# Nanobody substitutions against a PqqD family protein

Target, a PqqD family protein from Porphyromonas: MRVKDNLSLRKIADEYIMIADVGDHLDYTKAIGLNETAVYLIESVQGKEFDAELWAKLLTERYEVSYEEALADVAKLIDKLREVGILE

Starting nanobody, numbered sequentially along the chain: EVQLQASGGGFVQPGGSLRLSCAASGATLSGSVMGWFRQAPGKEREFVSAIRFLLFPRHYYADSVKGRFTISRDNSKNTVYLQMNSLRAEDTATYYCAWRPLRQPSTDYPYWGQGTQVTVSS

Co-folded model of the target and the binder:
């Protein structure tokens, strides 16, 4: 899977808002709120093919969390990103 | 550099409610854990509740408070709340909030707030 090009990312307080590009404009009805950790994962794969295991491994390298917990959180993030049209 | 301020304690009758607050400065909640602990006179400090921030919040409760206490956060204020309902005399204690980065083991909270007293009595 890949992160789409031409995404809008804005920081509001301690969170980030990302909006998917639908053609030549932004769809403000398909925005998603992300924390710093989610933004870190997304930035790690810009312009690259990736899978859930890559992201889970990155989390276990950065934090004292089990691979199982990391993979569960990653799976949930991927589902949300697909819902708003950020993944291809 | 992390500073925590706990507040909202007080005196209540059994069955009453209180809401504690823990405001954090000098730290982001992403990649961290905010925990609540309590200590009654002559007893050891015990875990009450925690909220963990990896990609999504996860909520943890000691068995003695499940169903009565709810931990939550205010994203705009870097603040964590503990809603305490159905209070009992055994909940009387000094309540402390604590913060750790997820890089630290779960048994090692390097930052603690000042306590706030909760007293449940007729």
């Amino acid at each position: 899977m890949r992160v789409k090009d031409n995404l809008s990312l804005r920081k509001i307080a301690d969170e980030y808002i990302m909006i998917a590009d639908v053609g030549d404009h932004l769809d403000y009805t398909k925005a998603i709120g992300l924390n710093e950790t989610a933004v870190y994962l997304i930035e790690s794969v810009q312009g690259k093919e990736f899978d859930a295991e890559l992201w889970a491994k990155l989390l276990t390298e950065r934090y004292e969390v089990s691979y199982e917990e990391a993979l569960a959180d990653v799976a949930k993030l991927i589902d949300k990103l697909r819902e708003v049209g950020i993944l291809e | 550099e992390v500073q925590l301020q706990a507040s909202g304690g007080g005196f209540v009758q059994p069955g009453g409610s209180l809401r504690l607050s823990c405001a954090a400065s000098g730290a982001t909640l992403s990649g961290s854990v905010m925990g609540w602990f309590r200590q009654a006179p002559g007893k050891e400090r015990e875990f009450v509740s925690a909220i963990r921030f990896l990609l999504f919040p996860r909520h943890y409760y000691a068995d003695s408070v499940k169903g009565r206490f709810t931990i939550s956060r205010d994203n705009s204020k870097n603040t964590v709340y503990l809603q305490m309902n159905s209070l009992r005399a055994e909940d009387t204690a000094t309540y402390y909030c604590a913060w750790r980065p997820l890089r630290q083991p779960s048994t090692d909270y390097p930052y603690w707030g000042q306590g706030t007293q909760v007293t449940v009595s007729s």

All structures and binding effects here, however plausible, are computed predictions rather than measurements.

## 1. F56L+L102W

Problem: How does F56L+L102W, in CDR2 and CDR3, compare with the starting design?

Solution: It ranks far worse and is dropped. The binder's Phe56 lies against Asp73, Lys76, Leu77 and Lys80 on a target helix; the smaller leucine reaches only the lysines. Trp102 loses leucine's packing on target Tyr63 and its backbone hydrogen bond with Glu64. Either substitution could be responsible.

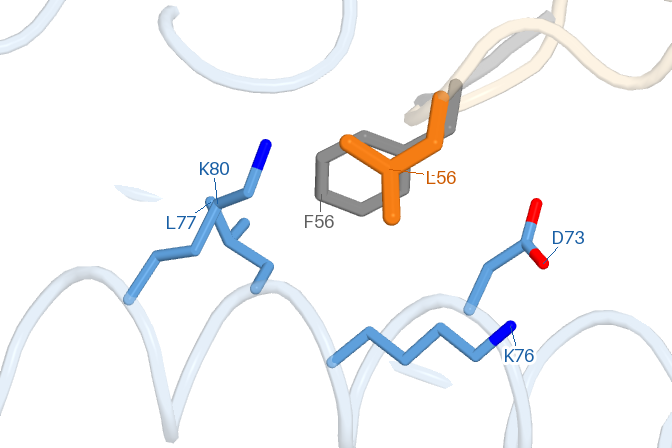
F56L is shown by target Asp73, Lys76, Leu77 and Lys80, with the old side chain gray, the new one orange and target residues blue. Dashes in these pictures mark polar contacts in a single prediction; the text follows the consensus of the predictions, so the two can differ.

## 2. R103I

Problem: What does R103I in CDR3 do to the starting design?

Solution: The mutant ranks better and becomes the current lead. Arginine only grazes target Arg62, Tyr63 and Glu64, whereas isoleucine packs against Tyr63. A nonpolar side chain may suit that ring, although CDR2 contacts also shift and could contribute.

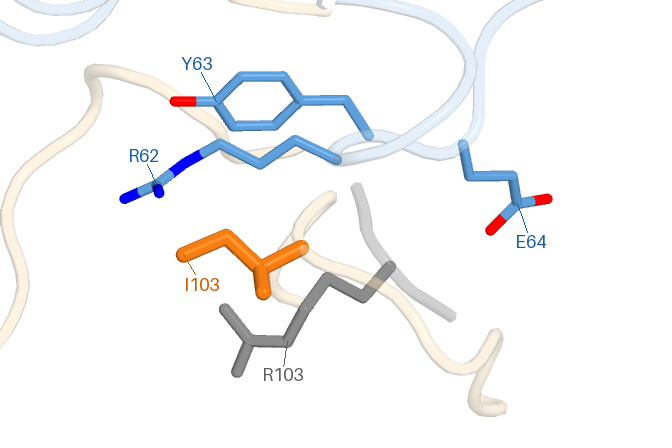
R103I is shown by target Arg62, Tyr63 and Glu64.

## 3. S30R

Problem: How does the current lead respond to S30R in CDR1?

Solution: The modelled interaction gets much weaker, so serine stays. Arginine gives up serine's hydrogen bond to target Thr37, reaching instead to the Asp14 backbone and a salt bridge with Glu15. Binder Leu54 also loses its bond to Thr37, suggesting that the long side chain unsettles nearby contacts.

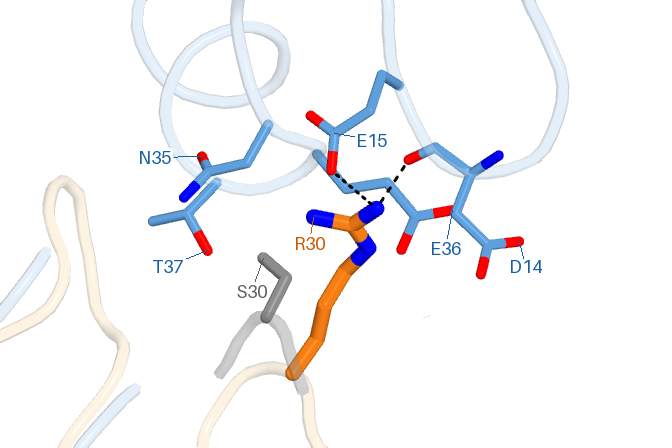
S30R is shown by target Asp14, Glu15, Glu36 and Thr37.

## 4. G31T+F53Q

Problem: Where does G31T+F53Q, in CDR1 and CDR2, rank?

Solution: It ranks higher and becomes the current lead. Glycine scarcely meets the target, but Thr31 packs against target Glu36 and Tyr63 and hydrogen-bonds to Thr37. Binder Gln53 merely brushes target Asn35, where phenylalanine had no stable contact. The contacts point to threonine, but this mutant cannot separate the two substitutions.

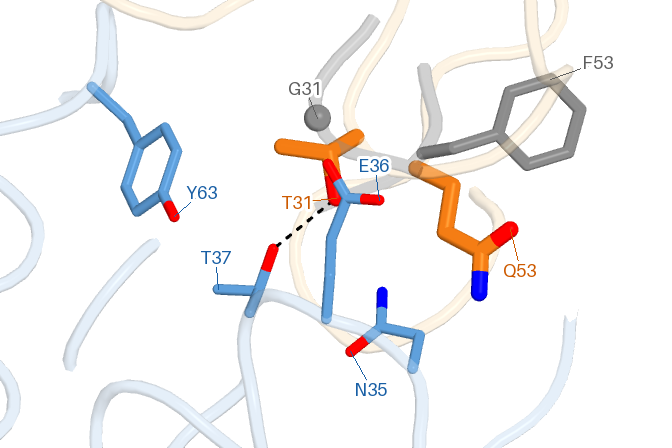
G31T+F53Q is shown by target Asn35, Glu36, Thr37 and Tyr63.

## 5. R52Y

Problem: What follows from R52Y in CDR2?

Solution: By the model, this mutant is far less likely to bind, and it is set aside. Binder Arg52 forms a salt bridge with target Glu69 and a hydrogen bond to the Glu64 backbone. Tyrosine offers only a hydrogen bond to Glu69, and binder Arg58 loses its own bridge to that residue. This acidic patch appears to favor positive charge.

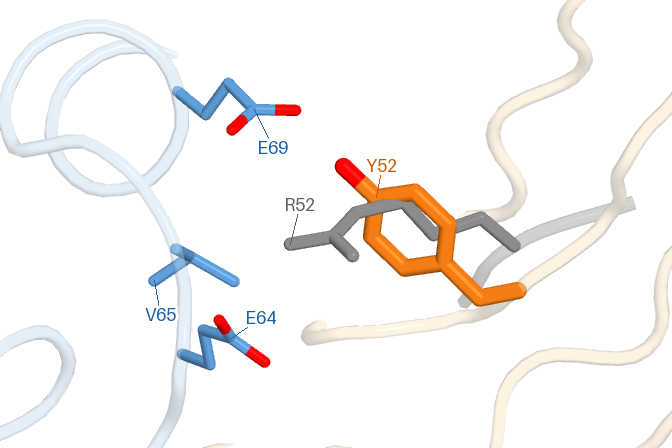
R52Y is shown by target Glu64, Val65 and Glu69.

## 6. L54V

Problem: How does L54V in CDR2 compare with the current lead?

Solution: It ranks about the same, and leucine stays. Valine keeps the backbone hydrogen bonds to target Asn35 and Thr37 and still nestles against Leu59, Tyr63 and Val65, though it no longer packs on Thr37. This hydrophobic patch seems to accept a somewhat smaller aliphatic group.

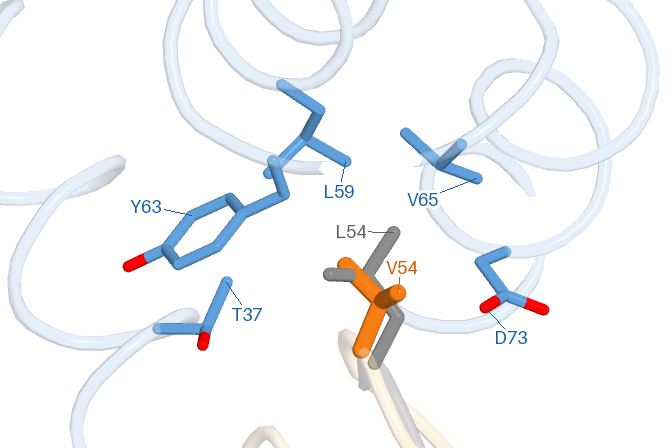
L54V is shown by target Thr37, Leu59, Tyr63 and Val65.

## 7. S30T

Problem: What is the effect of S30T in CDR1?

Solution: The score is essentially unchanged, so the current lead stands. Serine, which now hydrogen-bonds to target Asn35, gives way to a threonine that simply rests against it. That bond appears dispensable when the replacement is small and neutral.

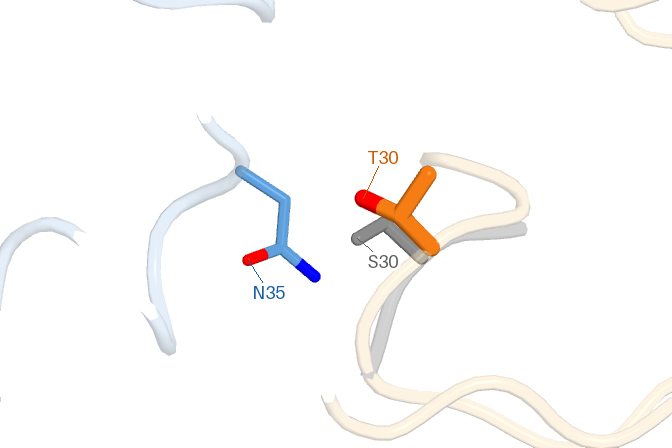
S30T is shown by target Asn35.

## 8. T31V

Problem: How does T31V in CDR1 fare?

Solution: The mutant is inferior by the score, and threonine is kept. Valine has nearly the same shape and still packs against target Glu36 and Tyr63, but it has no hydroxyl to bond with Thr37. The comparison suggests that threonine contributes polar chemistry as well as bulk.

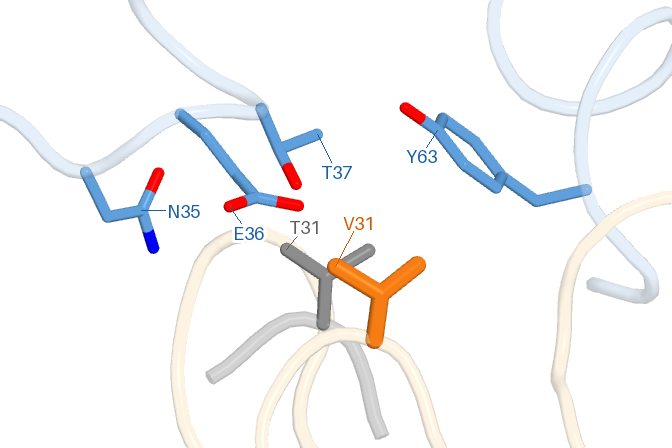
T31V is shown by target Asn35, Glu36, Thr37 and Tyr63.

## 9. L55I+P105K

Problem: What happens with L55I+P105K, in CDR2 and CDR3?

Solution: The modelled interaction gets stronger, making this mutant the current lead. Ile55 keeps leucine's packing on target Thr37, Asp73 and Leu77, loses Ala38, Leu41 and Val74, and adds a backbone hydrogen bond to Asn35.

Proline had no lasting contact, whereas Lys105 lies against target Tyr63 and bonds to the backbones of Thr60 and Tyr63. These sit at a helix end, where free carbonyls suit a positive group. Binder Gln104 loses its contacts there, while Arg52 gains a salt bridge to target Glu64. Neither substitution can be credited alone.

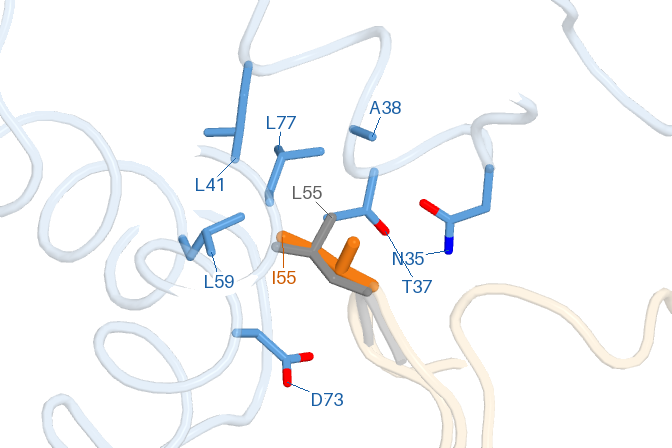
L55I is shown by target Asn35, Thr37, Ala38, Leu41, Asp73 and Leu77.

## 10. S30D+T31L

Problem: Where does the CDR1 pair S30D+T31L rank?

Solution: It ranks far lower and is discarded. Asp30 keeps the hydrogen bond to target Asn35 but brings a negative charge near Glu36. Leu31 preserves the packing while forfeiting threonine's bonds to target Asn35 and Thr37. Repulsion and the missing hydroxyl may both contribute.

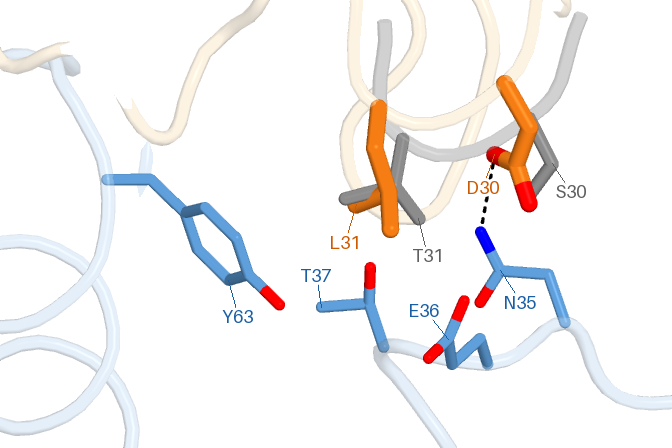
S30D+T31L is shown by target Asn35, Glu36, Thr37 and Tyr63.

## 11. F56R+S106T

Problem: How does F56R+S106T, in CDR2 and CDR3, compare with the current lead?

Solution: It is greatly inferior by the score and is not kept. Arg56 gains a salt bridge to target Asp73, but of phenylalanine's packing partners it retains only Lys76. Thr106, like serine, only skims target Glu64. Lost aromatic packing is the likelier cause, consistent with mutant 1, though neither mutant isolates it.

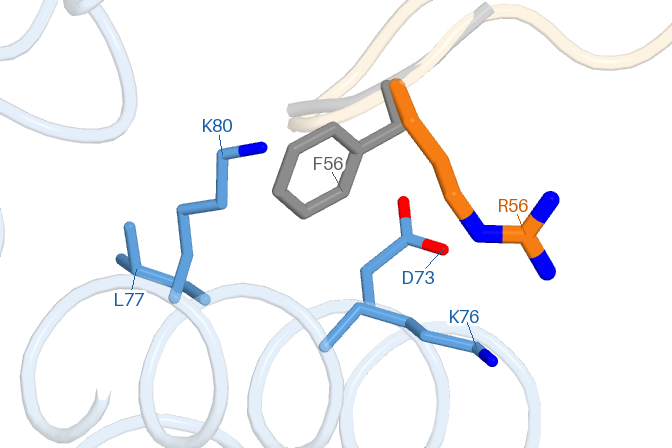
F56R is shown by target Asp73, Lys76, Leu77 and Lys80.

## 12. S30N+Q53V

Problem: What does S30N+Q53V, in CDR1 and CDR2, do?

Solution: It ranks level with the current lead, which stays. Asn30 rests against target Asn35 without serine's hydrogen bond, and Val53 contacts that residue as faintly as glutamine does. Both binder positions seem to tolerate these modest, uncharged side chains.

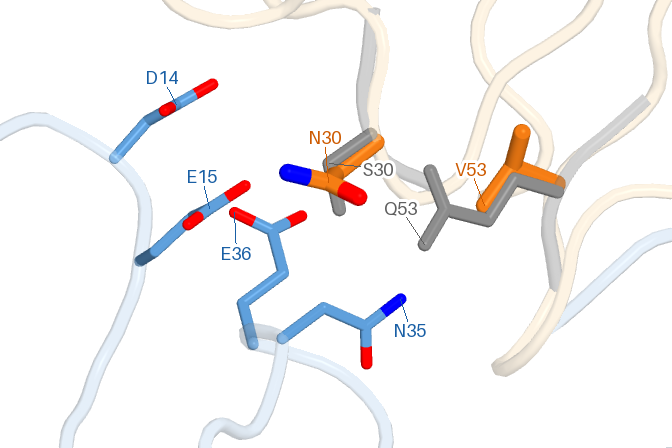
S30N+Q53V is shown by target Asp14, Glu15, Asn35 and Glu36.

## 13. R52Y+I103W

Problem: How does R52Y+I103W, in CDR2 and CDR3, fare?

Solution: The mutant ranks much worse and is dropped. Tyr52 trades salt bridges with target Glu64 and Glu69 for a hydrogen bond to Glu69. Trp103 loses isoleucine's packing on target Tyr63, and CDR1 hydrogen bonds disappear too. R52Y alone was very costly in mutant 5, so tryptophan's share is unclear.

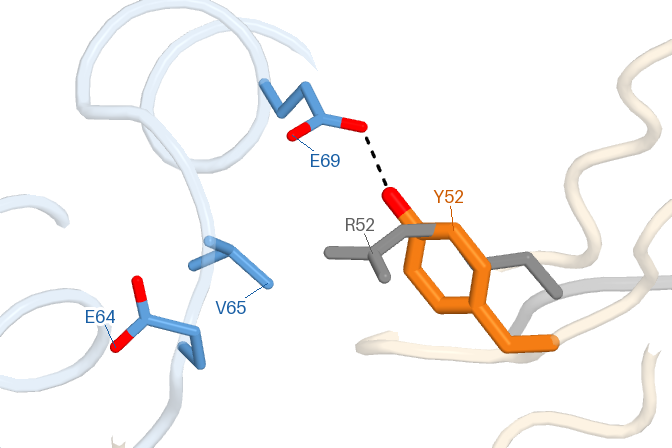
R52Y is shown by target Glu64, Val65 and Glu69.

## 14. I103R

Problem: What happens when I103R restores the original CDR3 residue?

Solution: The rank hardly moves, and isoleucine stays. Arginine now packs against target Tyr63, as isoleucine does, and against Arg62 despite their like charges. The gain in mutant 2 may therefore depend on the surrounding residues, with contact to Tyr63 mattering more than which side chain supplies it.

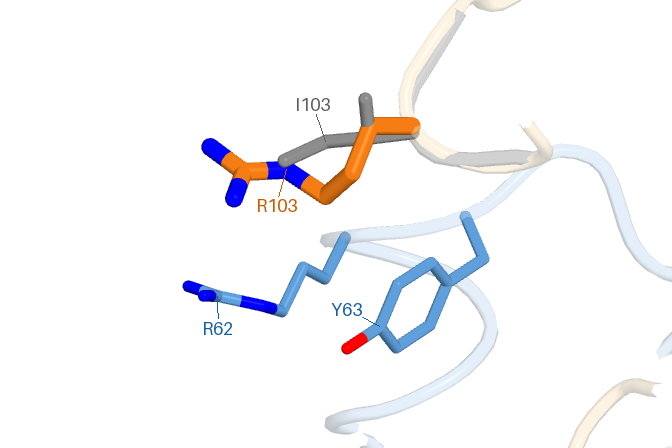
I103R is shown by target Arg62 and Tyr63.

## 15. L54F

Problem: What is the effect of L54F in CDR2?

Solution: The model finds binding much less likely, so leucine remains. Phenylalanine keeps all of leucine's contacts and adds target Asp73, so its own contacts do not explain the drop. Binder Ile55 loses target Leu77 and binder Leu102 loses target Tyr63, hinting that the ring crowds the interface.

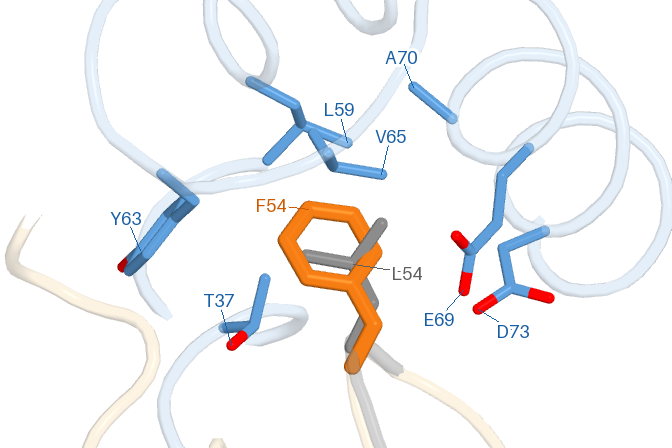
L54F is shown by target Thr37, Leu59, Tyr63, Val65, Ala70 and Asp73.

## 16. L54R

Problem: How does the current lead respond to L54R in CDR2?

Solution: It ranks far lower, and the substitution is discarded. The model cannot place this mutant reliably, so its contacts are unknown. Leucine sits among target Leu59, Tyr63, Val65 and Ala70, where burying a long, charged side chain would probably be costly.

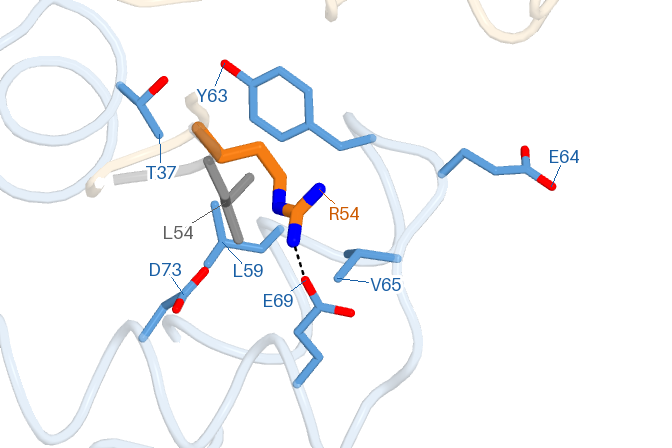
L54R is shown by target Leu59, Tyr63, Val65 and Glu69.

## 17. L54S+I55T

Problem: Where does the CDR2 pair L54S+I55T rank?

Solution: It ranks far worse and is not kept. No dependable binding arrangement emerges. Small polar side chains replace the two that pack against target Leu59, Val65 and Leu77, plausibly removing the hydrophobic core of the interface, though their separate effects are unknown.

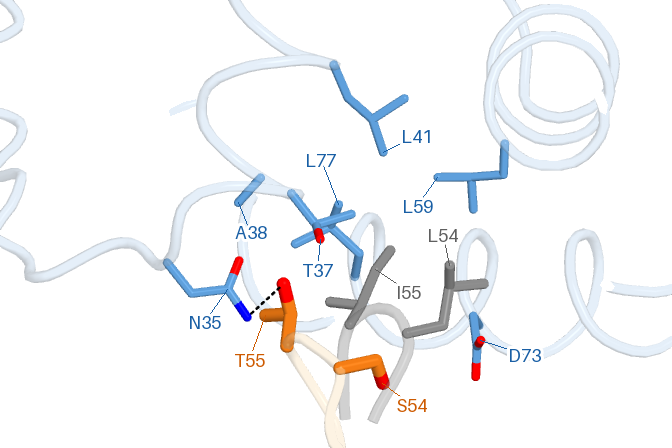
L54S+I55T is shown by target Asn35, Thr37, Leu59, Asp73 and Leu77.

## What this target wants from a binder

The best design is mutant 9, carrying G31T+F53Q+L55I+R103I+P105K. It ranks far better than the start, and its interface is predicted with confidence.

Final sequence: EVQLQASGGGFVQPGGSLRLSCAASGATLSTSVMGWFRQAPGKEREFVSAIRQLIFPRHYYADSVKGRFTISRDNSKNTVYLQMNSLRAEDTATYYCAWRPLIQKSTDYPYWGQGTQVTVSS

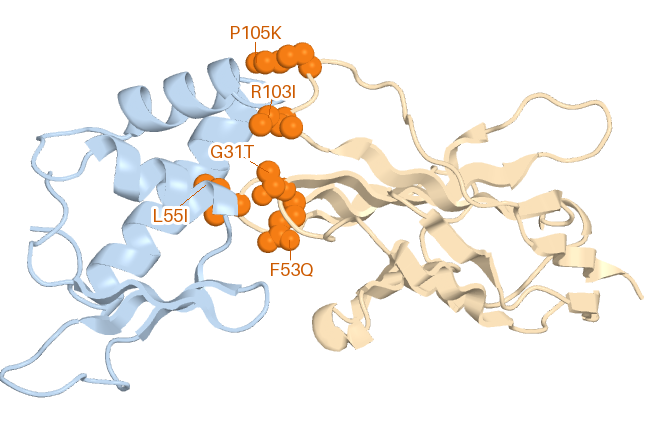
The final complex shows the target in pale blue and the binder in pale orange, with side chains that differ from the start as orange spheres.

The predictions favor a hydrophobic CDR2 center: leucine or valine at binder position 54 against target Leu59, Tyr63 and Val65, isoleucine or leucine at 55, and phenylalanine at 56 along the helix bearing Leu77.

Around it, they favor binder Thr31 bonding to target Asn35 and Thr37, and binder Arg52 pairing with target Glu64 and Glu69. Binder Arg58 and Arg100 add salt bridges to the same acidic stretch, though neither is varied. In CDR3, Leu102, Ile103 and Lys105 gather around target Tyr63, and arginine serves about equally at 103. Binder position 30 accepts small neutral residues, and 53 appears permissive.

The predictions disfavor arginine at 30, losing the hydroxyl at 31 or the charge at 52, and bulky or charged residues at 54. On evidence from paired substitutions only, they also disfavor aspartate at 30, replacing Phe56, and making both 54 and 55 polar.